# A nanobody against S-adenosylmethionine decarboxylase

The target is the S-adenosylmethionine decarboxylase proenzyme of Paenibacillus, or possibly one domain of it. The site is a largely helical surface where hydrophobic side chains lie beside polar and charged ones.

Target sequence: MQYSTYGRHTVVDVWGVDASFLDNVDFLRLIMVNAAVKSSATVLSVIHKKFEPSGCSILVLLSESHLSIHTYPKEGFAAIDGYTCGKRVDPKIAVDYLVDILQPKKIYTKTLIRGSNEIVVLD

Starting nanobody (VHH) sequence: EVQLVESGGGLVQPGRSLTLSCAASGSISDLDVMGWYRQAPGKQRELVAAIRFIVIRYADSVKGRFTISRDNAKNSIYLQMNSLRPEDTALYYCARSDNFSSPPDYWGQGTQVTVSS

Predicted starting complex, target first:
């Protein structure tokens, strides 16, 4: 049975990222939009919040759901996730694009399959 | 299509400096990876430096001595090479890639750098 509610949710933690990248909201907005486009997603809206003393959150609303990043520059850390409904757009493509640009020292990735009998975690 | 033309190579004494230039023609985005590679005789081609927007990478052997830079107005990439050593002798190539992790898809013809007494 094929579920119309099917979606892929890729979550990634990146460590050892240069703090100046993670505190640069204009840079992060640019690469988030380009990551979405690279995955063949359609960008509908972008919102962000720059925090004091550092760090930011960026949410990209897609026709296919979303892409987000939350940064902690002092720790060299960012939490990234991409969730897309359907089969056409793979969120891993967007996430891999971001990881390549950010040049982290360590990454941890999980992909979840959602919208069926159970949430399935892929290794 | 992209074409890359390197210049600025030559013969220099150890400890001196040299600036390499790479003129690009065609469409090059700030988000494209531009890099300098080098190949010494009998060796494999190795990455020297790469730049993608604000993100810069260097080979450990050149860190602190070489500086990559980009001038978007001139569609050009530069490699400032300071404190040159005989082991820096190589044919230097400019190259373009989609990603840092991807092999280059466009190469220049190379410019020779020779460091000797």
């Amino acid at each position: 049975m094929q579920y119309s509610t099917y979606g892929r949710h890729t979550v990634v933690d990146v460590w050892g990222v240069d703090a100046s990248f993670l505190d640069n909201v204009d840079f992060l907005r640019l690469i988030m939009v380009n990551a979405a486009v690279k995955s063949s997603a359609t960008v509908l809206s972008v919102i962000h919040k720059k925090f004091e003393p550092s760090g930011c959150s960026i949410l990209v609303l897609l026709s296919e759901s979303h892409l987000s990043i939350h940064t902690y520059p002092k720790e060299g850390f960012a939490a990234i996730d991409g969730y897309t409904c359907g089969k056409r757009v793979d969120p891993k493509i967007a996430v891999d694009y971001l990881v390549d640009i950010l040049q982290p020292k360590k990454i941890y990735t999980k992909t979840l399959i959602r919208g069926s009998n159970e949430i399935v975690v892929l290794d | 299509e992209v074409q890359l033309v390197e210049s600025g190579g030559g013969l220099v004494q150890p400890g001196r400096s040299l600036t390499l230039s790479c003129a690009a023609s065609g469409s090059i985005s700030d988000l494209d990876v531009m890099g300098w590679y080098r190949q010494a005789p009998g060796k494999q081609r190795e990455l020297v430096a790469a730049i993608r927007f604000i993100v810069i990478r260097y080979a450990d052997s050149v860190k602190g001595r070489f500086t990559i830079s980009r001038d978007n107005a001139k569609n050009s990439i530069y490699l400032q090479m300071n404190s040159l050593r005989p082991e820096d002798t190589a044919l230097y190539y400019c190259a373009r890639s989609d990603n840092f992790s991807s092999p280059p898809d466009y190469w220049g013809q190379g410019t020779q750098v020779t460091v000797s007494s």

Residues are numbered sequentially along each chain, with no antibody scheme. All structures are modelled, and whether a substitution helps, harms or preserves binding is computed, not measured.

## Round 1

What does R52V + V55E do to binding?

It is predicted to impair binding severely. In the starting binder's CDR2, R52 forms a salt bridge with target D100 and rests on target I101, while V55 lies against target F21 and F27. The variant cannot be placed reliably on the target. Losing a charge pair and putting a carboxylate beside aromatic rings could both be costly, and the start remains the running best.

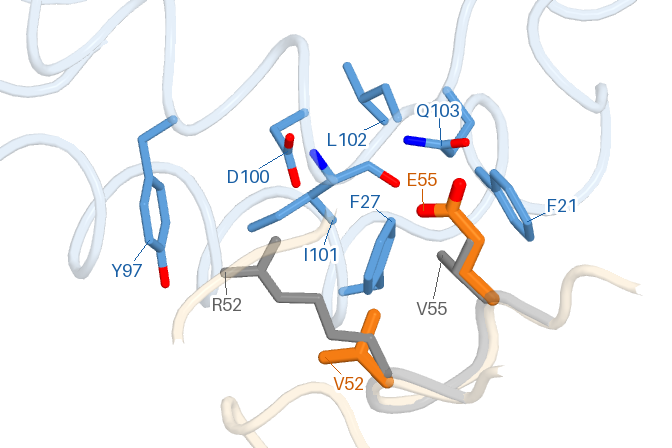
R52V + V55E on the earlier pose near target F21, F27, D100 and I101, with old side chains gray, new ones orange and target residues blue. Here and below, any dashes link polar atoms that lie close in one sampled model; the discussion ignores those that don't recur across predictions.

## Round 2

After F53Y, does the binder hold the target more or less avidly?

More avidly, the prediction suggests. Like phenylalanine, this CDR2 tyrosine lies against target F27 and L30, and binder L31 now reaches target L30 too. The added hydroxyl shows no hydrogen bond here, so closer packing may explain the gain. F53Y is carried forward.

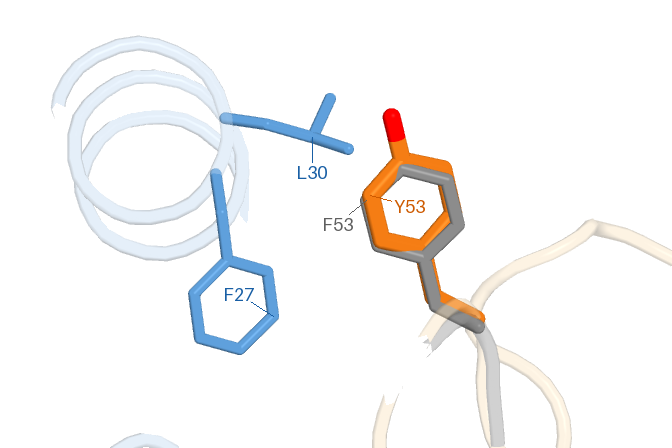
F53Y beside target F27 and L30.

## Round 3

How would you characterise the binding outcome of S29F?

Predicted binding is impaired. Neither side chain at this CDR1 position keeps steady contact with the target. Elsewhere, binder L31 loses target L30, while binder Y53 gains packing with target I31 and hydrogen bonds to target N34 and Y97. These contacts do not explain the decline. S29F is dropped.

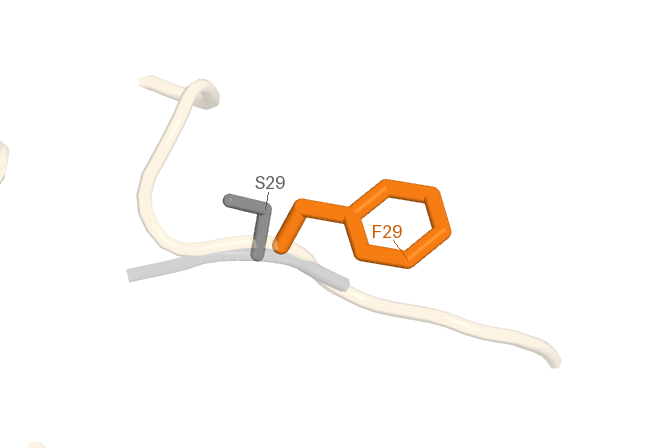
S29F, with no target residue close enough to draw.

## Round 4

What effect does L31D + R57Y have on binding?

It enhances predicted binding, and both substitutions enter the running best. In CDR1, binder L31 touches target L30 and N34, whereas aspartate forms a salt bridge with target K38 and both packs against and hydrogen-bonds to target Y97. Binder Y53 adds contact with target I31 and hydrogen bonds to target N34 and Y97.

In CDR2, R57Y gives up a hydrogen bond and packing with target Q103, and binder V55 loses target F27. The new polar contacts plausibly outweigh these losses, though neither substitution is tested alone.

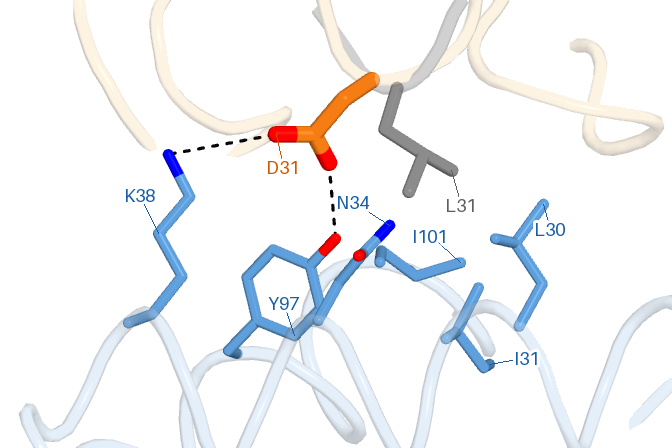
L31D among target L30, N34, K38 and Y97.

## Round 5

With D31A, is binding more or less avid?

Far less avid, by prediction. Alanine lacks the carboxylate that engages target K38 and Y97, and no dependable bound arrangement emerges. This single substitution suggests that the aspartate's contacts matter greatly, and binder D31 stays.

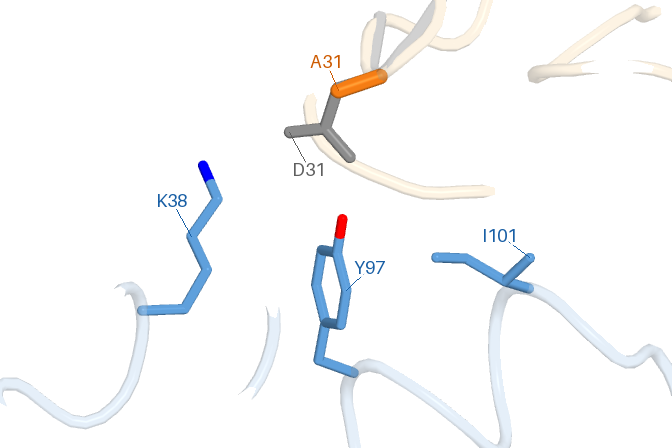
D31A on the earlier pose, near target K38, Y97 and I101.

## Round 6

How would you describe binding after V55F + N99S?

It is computed to be much weaker, and the binder's placement becomes uncertain. In the running best, V55 fits against target F21 and I101, and N99 in CDR3 touches target D100. Phenylalanine may crowd the first contact and serine may fall short of the second, but this round cannot separate them. Neither is kept.

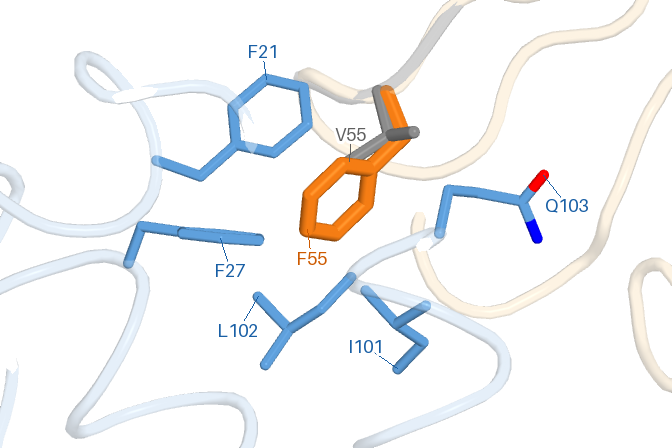
V55F on the earlier pose, near target F21, F27 and I101.

## Round 7

What does D98E do to binding?

It leaves predicted binding about the same. Glutamate keeps the negative charge at this CDR3 position and adds one methylene of reach, but neither residue engages the target steadily. The running best retains D98.

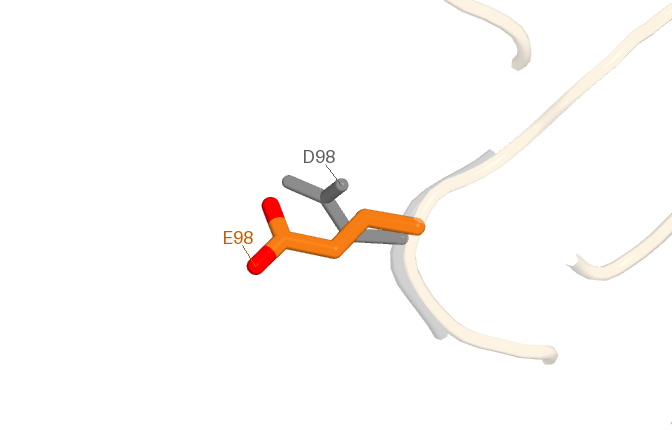
D98E, with no target residue near enough to show.

## Round 8

After D31I + V55L, does the binder bind more or less avidly?

Much less avidly, the model suggests, and it finds no reliable complex. Isoleucine cannot reproduce binder D31's polar bonds to target K38 and Y97. Leucine stays hydrophobic but may be too long for valine's place against target F21 and I101. Either could be responsible, and both are dropped.

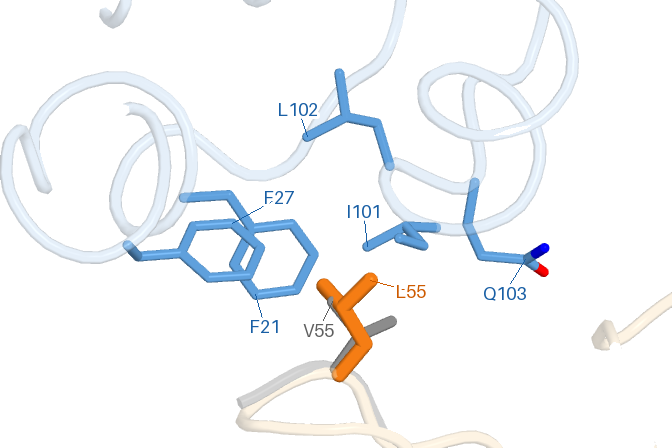
V55L on the earlier pose, near target F21, F27 and I101.

## Round 9

What is the binding outcome of D31L + R52H?

Predicted binding is greatly impaired, with no trustworthy bound structure. Leucine cannot pair with target K38 as binder D31 does. Histidine, shorter than arginine and mostly neutral, is probably a poor partner for target D100. Earlier designs do dock with leucine at binder position 31, which casts suspicion on R52H without isolating it. The running best stands.

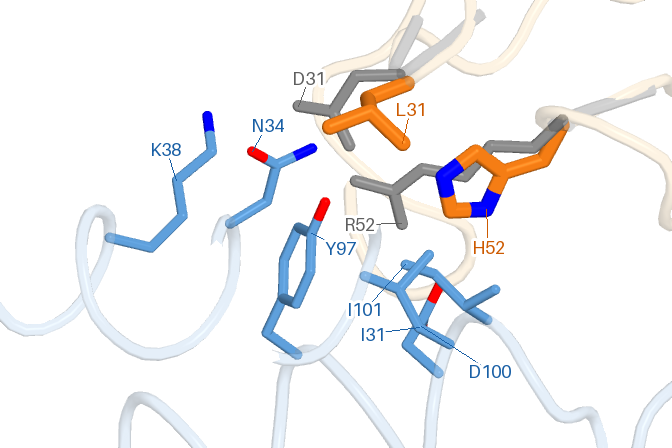
D31L + R52H on the earlier pose, near target K38, Y97 and D100.

## Round 10

How does R52I + F100A affect binding?

It sharply weakens predicted binding and leaves the binder's position unresolved. Isoleucine cannot make binder R52's salt bridge to target D100. In CDR3, binder F100 lies against target D100, I101 and Q103. Alanine could in principle keep its backbone hydrogen bond to target D100, but offers little packing surface. Both losses may contribute, and the pair is discarded.

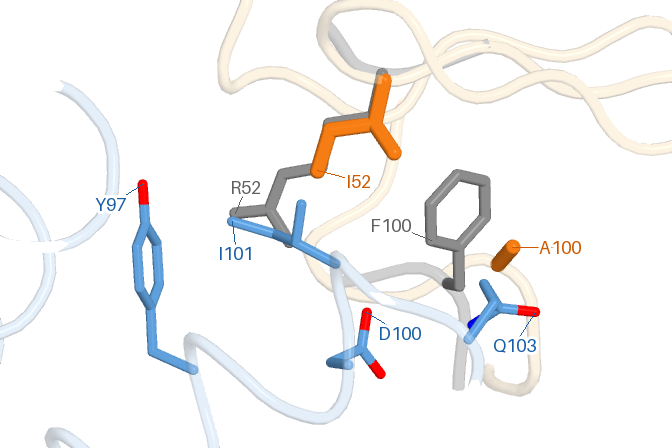
R52I + F100A on the earlier pose, near target D100, I101 and Q103.

## Round 11

Does R52L + Y53H make binding more or less avid?

Far less avid in the prediction, which settles on no clear pose. Again the binder loses the arginine that pairs with target D100. Binder Y53 contacts target F27, L30, I31 and I101 and hydrogen-bonds to target N34 and Y97, a span that the smaller, more polar histidine may not cover. The blame cannot be divided, and neither substitution stays.

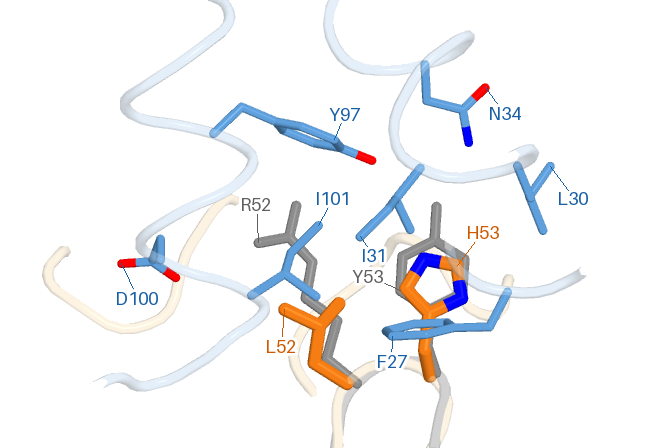
R52L + Y53H on the earlier pose, near target F27, N34, Y97 and D100.

## Round 12

How would you characterise binding after Y57R + D98E?

Predicted binding is improved, and both substitutions are carried forward. Binder Y57 and D98 have no steady partners. The restored R57 regains its hydrogen bond and packing with target Q103, and E98 forms a salt bridge with target K38. Since D98E alone changes little in round 7, the arginine seems decisive, perhaps with help from the glutamate.

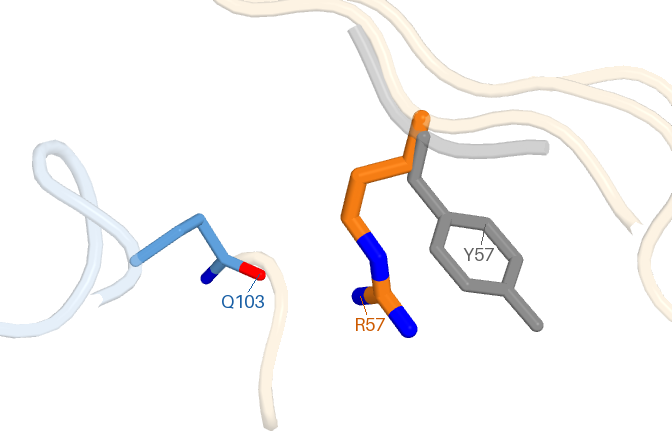
Y57R beside target Q103.

## Round 13

What does Y53M + F100L do to binding?

It is expected to impair binding heavily. Methionine keeps the tyrosine's hydrophobic partners but loses the hydrogen bonds to target N34 and Y97. Leucine keeps the backbone hydrogen bond to target D100 and contact with target Q103, but no longer packs against target D100 or I101. Binder R57 also stops packing against target Q103. Hydrophobicity alone seems insufficient at one or both positions, so both rings stay.

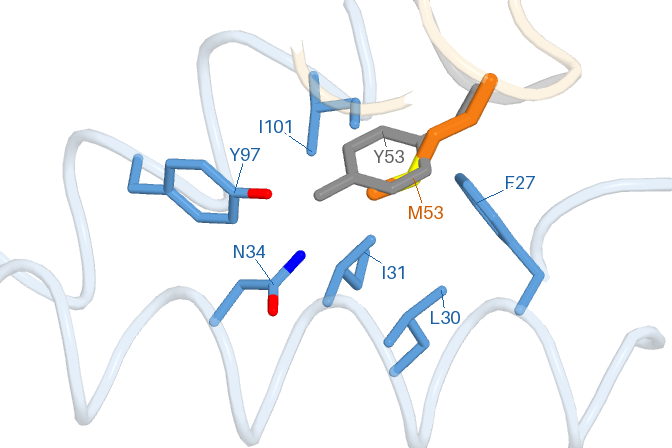
Y53M among target F27, L30, I31, N34, Y97 and I101.

## Round 14

After V55F alone, does the binder bind more or less avidly?

Far less avidly, as computed, with no convincing placement. This isolates one substitution from round 6, though on a newer running best. The space against target F21 and I101 probably fits a compact valine but not a phenyl ring. Binder V55 is retained.

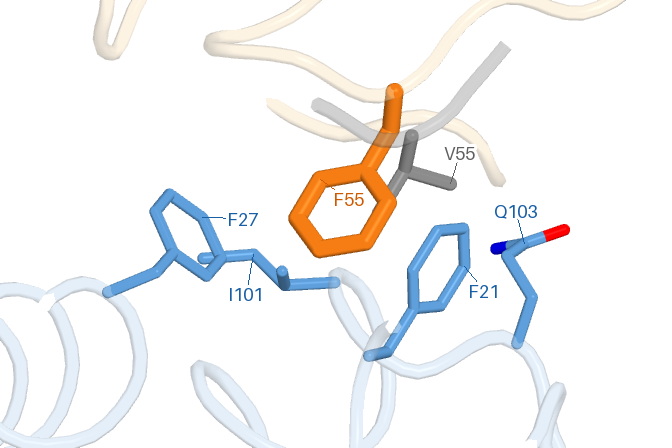
V55F near target F21, F27, I101 and Q103.

## Round 15

How would you describe the outcome of D31I + V55W?

Predicted binding falls steeply, and the complex cannot be modelled with confidence. In the running best, D31 packs against and hydrogen-bonds to target Y97, while binder E98 now holds target K38. Isoleucine cannot make that hydrogen bond, and tryptophan probably overfills valine's space by target F21 and I101. Their separate costs are unknown, and both are dropped.

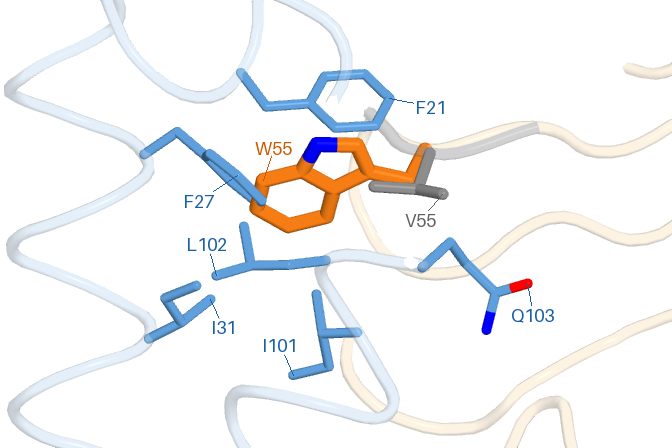
V55W on the earlier pose, near target F21, F27 and I101.

## Round 16

What effect does I54L + S101K have on binding?

It impairs predicted binding. In CDR2, leucine keeps isoleucine's contacts with target F21 and F27 but loses target N24. In CDR3, lysine keeps the backbone hydrogen bond to target D100 but loses the one from serine's hydroxyl, and gains no salt bridge. Either loss could explain the result, and the running best is unchanged.

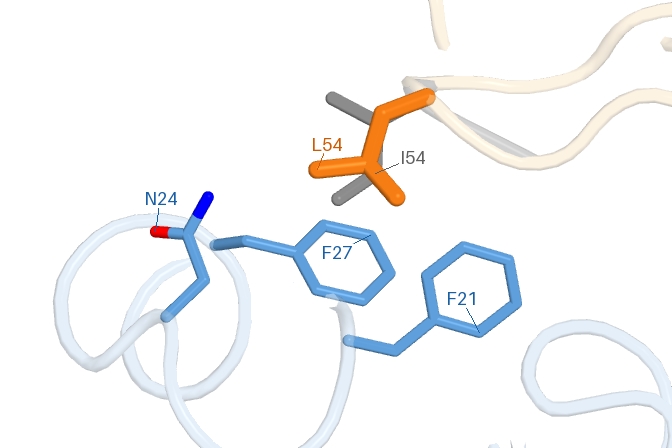
I54L beside target F21, N24 and F27.

## What the target wants

The best design overall comes from round 12. It differs from the start by L31D + F53Y + D98E and is predicted to bind far better, with a confidently modelled interface.

Final sequence: EVQLVESGGGLVQPGRSLTLSCAASGSISDDDVMGWYRQAPGKQRELVAAIRYIVIRYADSVKGRFTISRDNAKNSIYLQMNSLRPEDTALYYCARSENFSSPPDYWGQGTQVTVSS

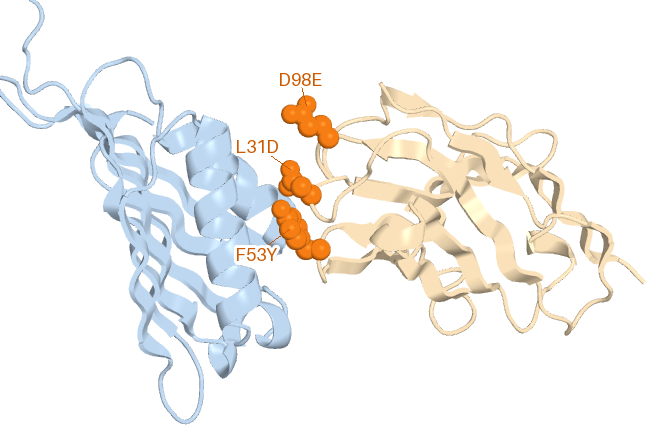
The final complex, with the target pale blue, the binder pale orange and the side chains from L31D + F53Y + D98E as orange spheres.

The predictions favor a CDR2 that covers the target's hydrophobic patch: I54 and a compact V55 against target F21, and Y53 with its ring on target F27 and L30 and its hydroxyl toward target N34 and Y97. Around this core, they favor matched polar partners: binder R52 for target D100, binder R57 for target Q103, and acidic binder residues 31 and 98 for target Y97 and K38. In the binder's CDR3, N99, an aromatic F100 and a small, hydrogen-bonding S101 gather around target D100.

The predictions argue against enlarging binder V55, removing the carboxylate of binder D31, or placing phenylalanine at binder position 29. Every variant lacking binder R52 also fares far worse, although that position, like binder positions 54 and 99 to 101, is only ever changed alongside another.